Reading a Nanobody Interface with a Ribosomal Subunit Interface Protein

The surface our nanobody covers is mostly helix, bordered by loops and a little strand, and it mixes tyrosines and methionines with charged side chains. It belongs to the ribosomal subunit interface protein of Bacteria division TA06. Nothing here has been assayed: the structures and all effects on binding are a model's predictions.

The target, possibly one domain of the protein: MKINITARHFDLTSALKEYIEETLTKLERFSNHLIEAHVILEKEGYRHIAEMVLHVNRSTLMAKEESDDMYMAADRAAEKLEKQIKRYEERLKDERHRAGSRNKETQGRR

The starting nanobody: QVQLQESGGGLVQAGGSLRLSCAASGSISANSAMGWYRQAPGKQREFVAISYRRRTALAGSVKGRFTISRDNAKNTVYLQMNSLEPEDTAVYYCNVDQYFREYWGQGTQVTVSA

Computed backbone of the complex, before any changes:
Amino acid sequence: MKINITARHFDLTSALKEYIEETLTKLERFSNHLIEAHVILEKEGYRHIAEMVLHVNRSTLMAKEESDDMYMAADRAAEKLEKQIKRYEERLKDERHRAGSRNKETQGRR
Amino acid sequence: QVQLQESGGGLVQAGGSLRLSCAASGSISANSAMGWYRQAPGKQREFVAISYRRRTALAGSVKGRFTISRDNAKNTVYLQMNSLEPEDTAVYYCNVDQYFREYWGQGTQVTVSA
Repeated sequence: MKINITARHFDLTSALKEYIEETLTKLERFSNHLIEAHVILEKEGYRHIAEMVLHVNRSTLMAKEESDDMYMAADRAAEKLEKQIKRYEERLKDERHRAGSRNKETQGRR
Repeated sequence: QVQLQESGGGLVQAGGSLRLSCAASGSISANSAMGWYRQAPGKQREFVAISYRRRTALAGSVKGRFTISRDNAKNTVYLQMNSLEPEDTAVYYCNVDQYFREYWGQGTQVTVSA
């Protein structure tokens, strides 16, 4: 998937950039439908906010978390996205099951 | 301020192993990110691995061959490099990100012969 990171009111370090990119890339183990992630990192005093918008095939998933540590805020946002990805994949699985029940002769993979 | 010293580089045959160490001097937070980057001649510096708290991340090109570990008591991060390939030849740099301030080591040469 493609990943875009925007940092507001601070300079994005190489470490933070790579950490976020790898954290989001690990989400691909849960779905082959991930297209693009937009990450907005914002620092408001000691509040660190990570907002992640993840475009998937037919939907958009979003998480926004804050912490007193930017790495932790990003971790929490990514964990929220992981849960949403799993629910998205379960919904697709259920939709295939209902379609298969309605059309028994469909060429579903086994 | 933080000063970083890499060690453990050298010459090794393809398929061999090396272990890099990076010791940080000065005041370093347990919540800092510590990691490794590398730069081959004529190429841009690229990410290898990072350790943050209990989490690690590795570049796709080294997954399954490299592992990163950290000893907070010694302010030291390690890179275990197994199944080395000639394409792993580079100067390896230690990096620390603490409160949005980056610190870089001098680098250690790793050379993998065919």

Numbering is sequential along each chain, not by an antibody scheme. Each candidate makes replacements in the reference, the best nanobody so far, and is judged against it.

Would R53V+D97S help or hurt the interaction? Hurt, and badly, the model predicts. In the reference, CDR2's R53 rests on target M72, while CDR3's D97 hydrogen-bonds to target T13 and Y71. The candidate has no reliable placement on the target, and it cannot tell us which replacement is responsible.

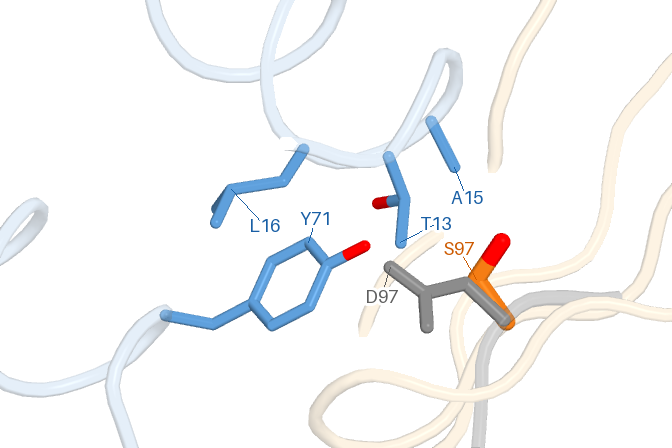
D97S beside target T13, A15 and Y71, with the old side chain gray, the new one orange and target residues blue. Here and below, any dashes link polar atoms that lie close in one sampled model; the discussion ignores those that don't recur across predictions.

Is I50E a gain, a loss or a wash? A large predicted loss. I50, in CDR2, lies against target A15 and Y19, and with glutamate no convincing complex forms in the model. Burying a charge on this nonpolar patch is probably costly.

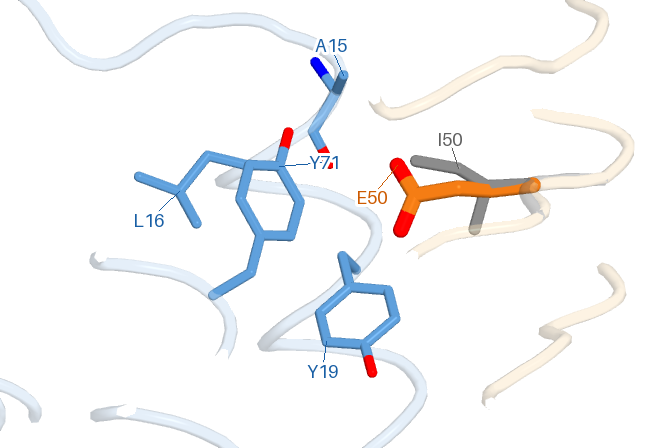
I50E laid onto the reference pose, near target A15, L16, Y19 and Y71.

Does R53Y damage binding? It does; predicted binding suffers. Arginine leans on target M72, whereas tyrosine finds no lasting partner, and binder D97 also stops packing against target Y71. A rigid ring may fit here less easily than a flexible chain.

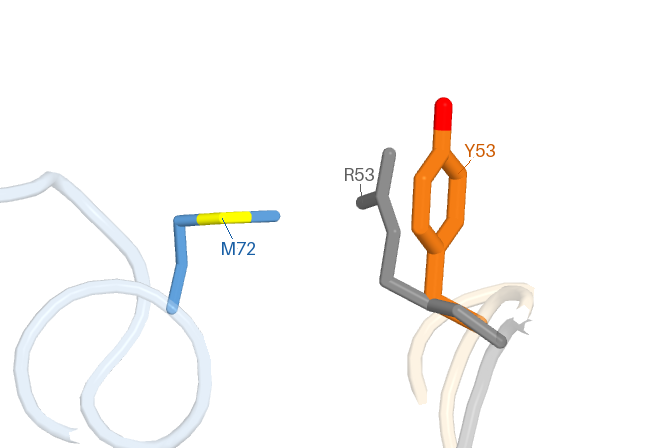
R53Y with target M72.

Is binding better after A33V+F100H, or not? Not better; it is computed to be about unchanged. In CDR1, valine keeps alanine's contact with target Y71 and adds A15. In CDR3, F100 touches target F10, K43, H48 and M70; histidine keeps F10 and K43, hydrogen-bonds to H48 and leaves M70. Binder E102 gains a hydrogen bond to target S14, while binder I50 loses target A15. These shifts may cancel, and we keep the starting design.

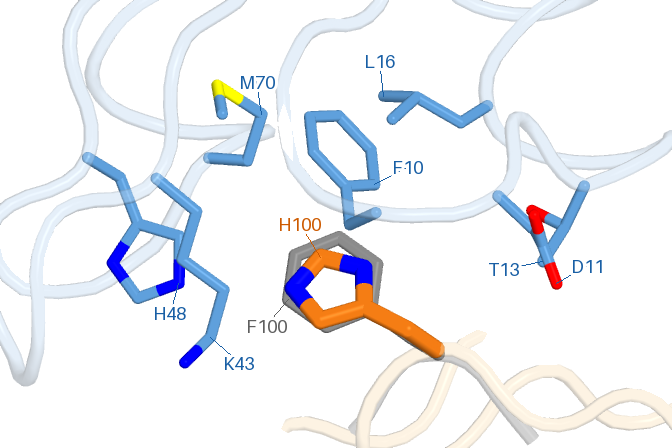
F100H among target F10, K43, H48 and M70.

Would I50N+L58M help or hurt? Hurt severely, by prediction. In the reference, I50 covers target A15 and Y19, and L58, also in CDR2, only grazes target E22. The candidate cannot be placed with confidence. Given I50E, we may suspect the polar side chain at 50, though the replacements are not separated.

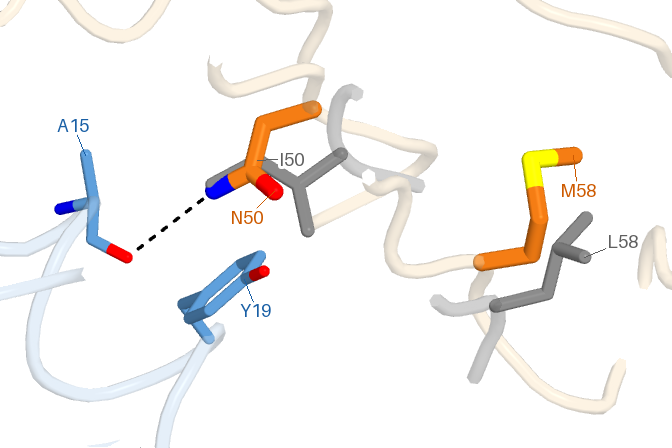
I50N+L58M with target A15 and Y19.

What about D97I: gain, loss or wash? A heavy loss in the model. Isoleucine cannot make aspartate's hydrogen bonds to target T13 and Y71, which may be why no dependable bound arrangement emerges.

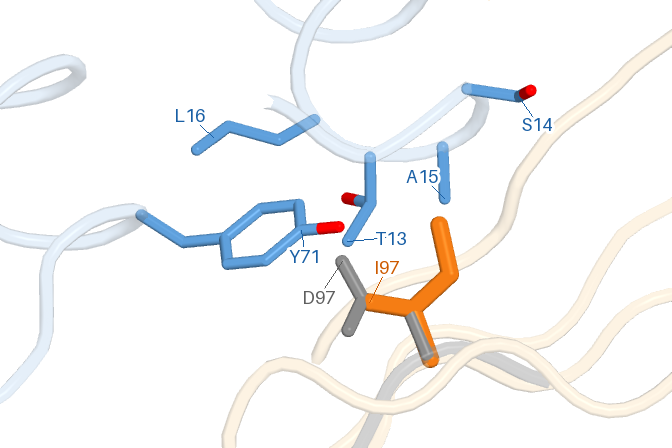
D97I overlaid on the reference pose, beside target T13, A15 and Y71.

Does R55K damage binding? It doesn't; predicted binding improves. This CDR2 arginine packs against target Y19 and D75 and forms salt bridges with D75 and E79. Lysine keeps the bridges and the D75 packing but gives up Y19. A positive charge suits those acids, yet the contacts do not explain lysine's advantage. R55K enters the reference.

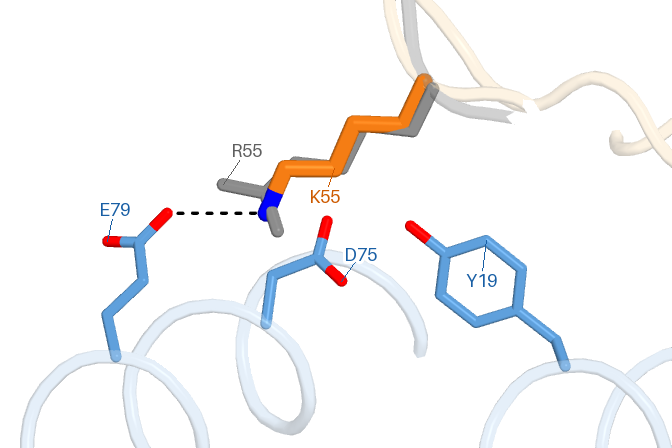
R55K with target Y19, D75 and E79.

Is binding better after D97S alone? No, it is predicted to be far worse, with no trustworthy pose. Serine is polar, but it is uncharged and perhaps too short to reproduce aspartate's bonds to target T13 and Y71. We now see that it does harm without R53V.

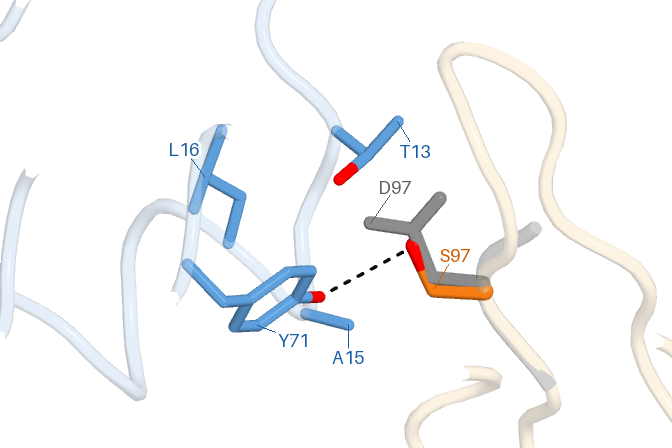
D97S near target T13, A15, L16 and Y71.

Would Y52H help or hurt? Hurt, says the model. In the present reference, CDR2's Y52 nestles against target Y19, D69 and Y71, hydrogen-bonding to D69 and the backbone of M72. Histidine retains Y19, Y71 and the D69 bond, but loses the D69 packing and the M72 bond, plausibly because its reach is shorter.

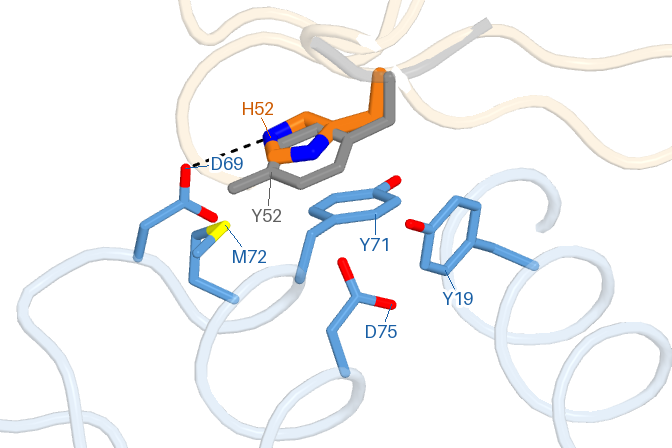
Y52H among target Y19, D69, Y71 and M72.

With K55 in the binder, is D97I a gain, a loss or a wash? Again a large predicted loss, and again no settled complex. The lysine apparently cannot compensate for removing the hydrogen bonds to target T13 and Y71.

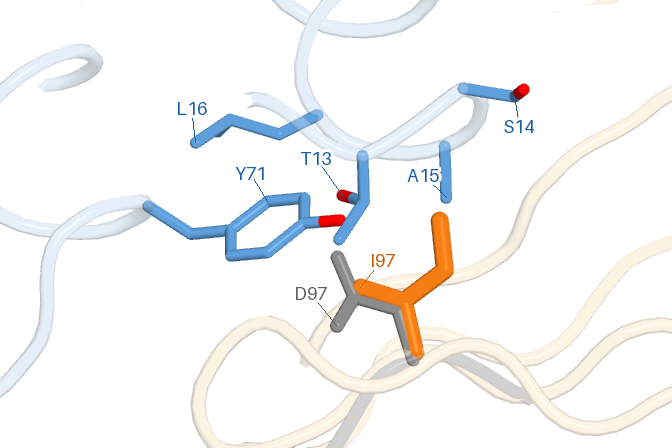
D97I superimposed on the reference pose, with target T13, S14, A15 and Y71.

Does L58Y damage binding? It doesn't; modelled binding is about stable. Tyrosine, like leucine, merely brushes target E22, so the ring seems to have little to engage. The reference keeps leucine.

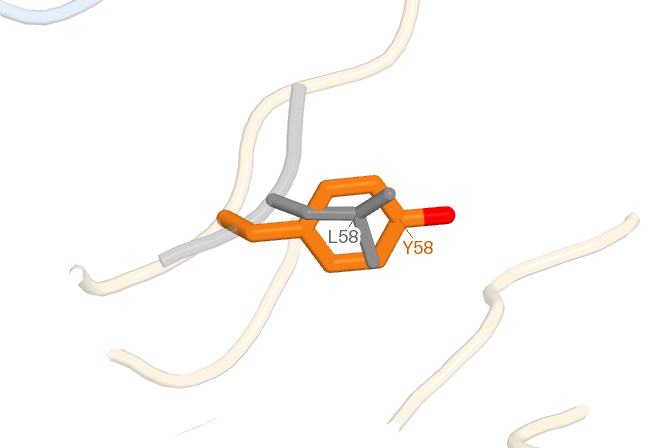
L58Y, with no target residue near enough to draw.

Is binding better after K55I, or not? Not; it is expected to be much worse. Isoleucine removes the charge that pairs with target D75 and E79, and the model finds no secure placement. Since arginine and lysine both serve here, charge is the likely requirement.

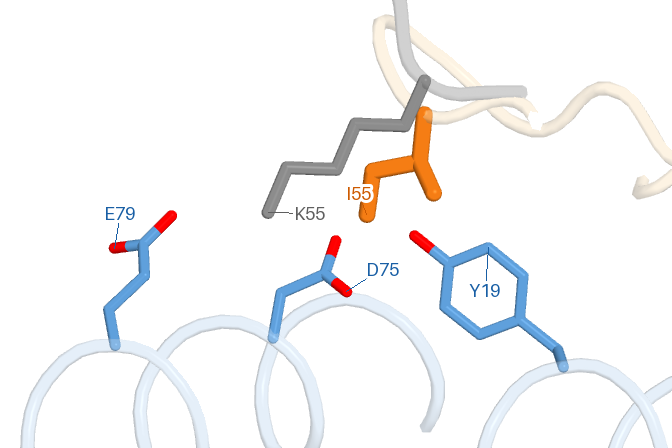
K55I laid onto the reference pose, beside target Y19, D75 and E79.

Would A57E help or hurt? Hurt greatly, in the prediction. A57, in CDR2, sits against target E22, so glutamate would bring one acid up to another. Repulsion is a reasonable inference, although we have no reliable pose in which to check it.

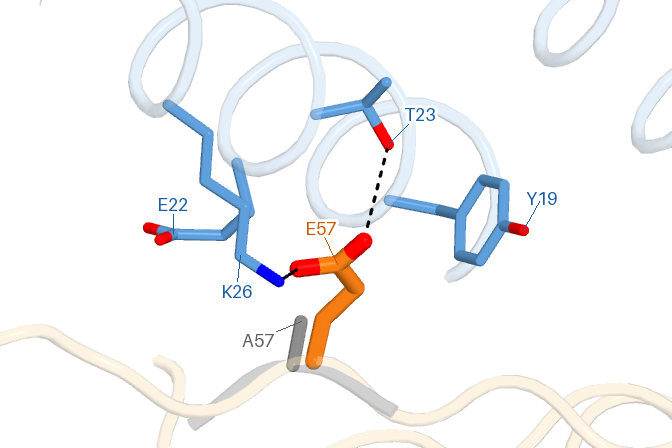
A57E with target Y19, E22, T23 and K26.

Now Y52F: gain, loss or wash? A large computed loss. The ring still meets target Y19 and Y71, but the contacts with D69 and the bond to the M72 backbone vanish with the hydroxyl. Histidine keeps the D69 bond and suffers less, which suggests that this bond matters especially.

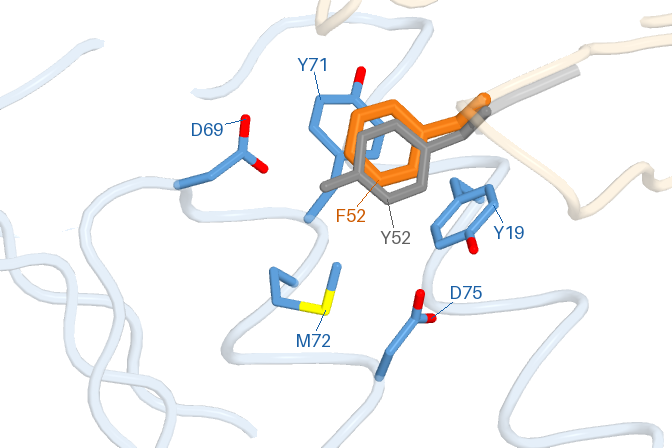
Y52F among target Y19, D69, Y71 and M72.

Does A57Y+L58N damage binding? It doesn't; binding is predicted to improve. Where alanine reaches only target E22, tyrosine spreads across Y19, E22, T23 and K26 and hydrogen-bonds to T23. Binder N58, like leucine, hardly meets target E22, while the binder's framework F47 picks up packing there. In exchange, binder Y52 loses its bond to target M72, binder K55 its bridge to target E79, and binder T56 its backbone bond to target K26. The uncharged ring along the helix is a tempting explanation, but neither replacement is tested alone. Both join the reference.

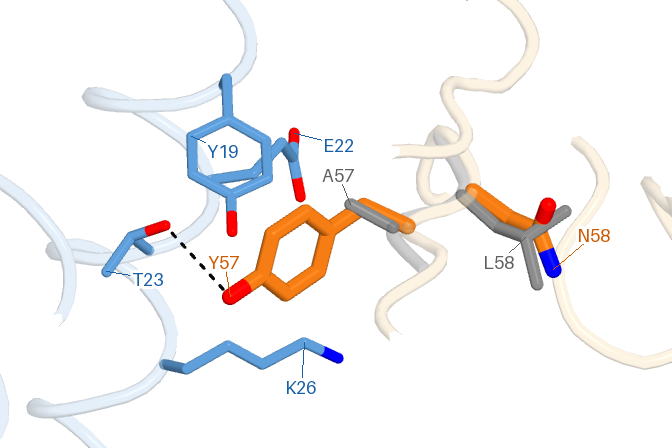
A57Y+L58N beside target Y19, E22, T23 and K26.

Is binding better after F100L, or not? Better, yes, according to the model. Leucine retains phenylalanine's contacts with target F10, K43 and M70 and lets go of H48. A smaller hydrophobic group may settle more comfortably, though the contacts alone do not show why. We carry F100L forward.

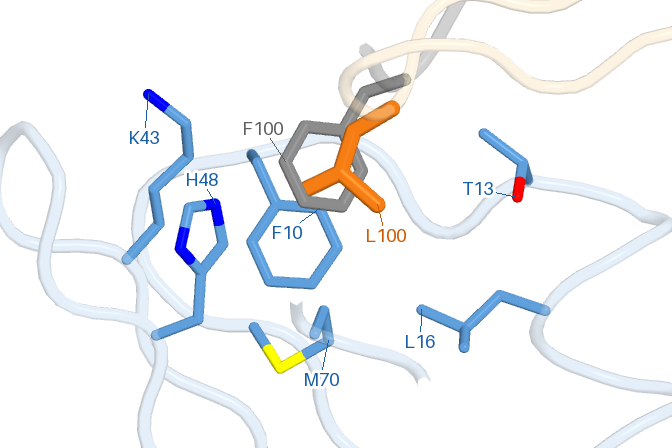
F100L among target F10, K43, H48 and M70.

Would R53K help or hurt? Neither, really, as modelled. Lysine rests on target M72 as arginine does, presumably because both offer a long, flexible chain. The reference keeps arginine.

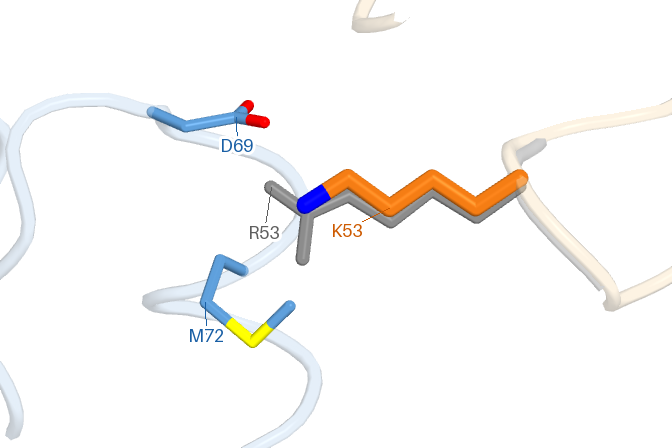
R53K with target D69 and M72.

Is D97E a gain, a loss or a wash? A predicted loss. Glutamate preserves the hydrogen bonds to target T13 and Y71 and the packing on these and A15. However, CDR3's E102 loses its packing against target S14 and its bond to the A15 backbone. The extra methylene may push the loop out of position, and aspartate stays.

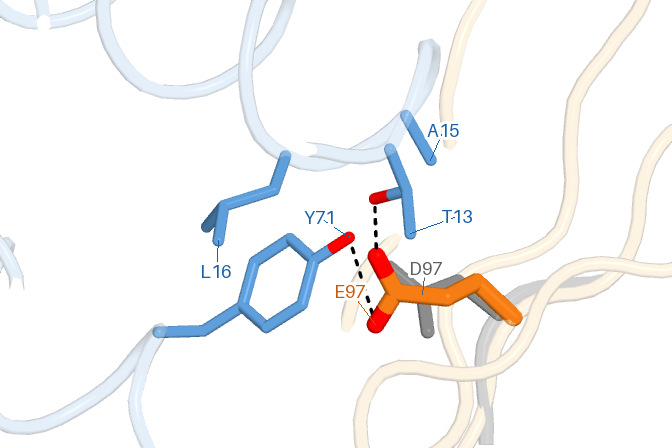
D97E near target T13, A15, L16 and Y71.

The best design overall carries R55K+A57Y+L58N+F100L. It is predicted to bind far better than the start, through a confidently modelled interface.

Its sequence: QVQLQESGGGLVQAGGSLRLSCAASGSISANSAMGWYRQAPGKQREFVAISYRRKTYNAGSVKGRFTISRDNAKNTVYLQMNSLEPEDTAVYYCNVDQYLREYWGQGTQVTVSA

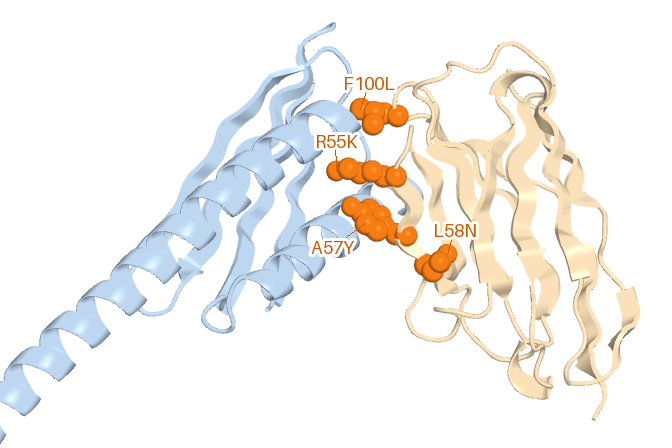
The whole final complex, target pale blue and binder pale orange, with side chains that differ from the start as orange spheres.

So what does this target want from a binder? The predictions favor precise polar contacts: aspartate at 97 for target T13 and Y71, tyrosine at 52 for target D69, and a positive charge at 55, preferably lysine, for target D75. Around these they favor isoleucine at 50 over target A15 and Y19, leucine at 100 against target F10 and M70, and arginine or lysine at 53 on target M72. Tyrosine at 57, tested with asparagine at the peripheral position 58, covers the target helix from Y19 to K26. Binder Y37 and E102 hold the backbone of target S14 and A15, though neither is varied.

The predictions argue against an acid at 50 or 57, a tyrosine at 53, removing the charge at 55 or the hydrogen-bonding group at 52, and trading away the aspartate at 97, even for glutamate.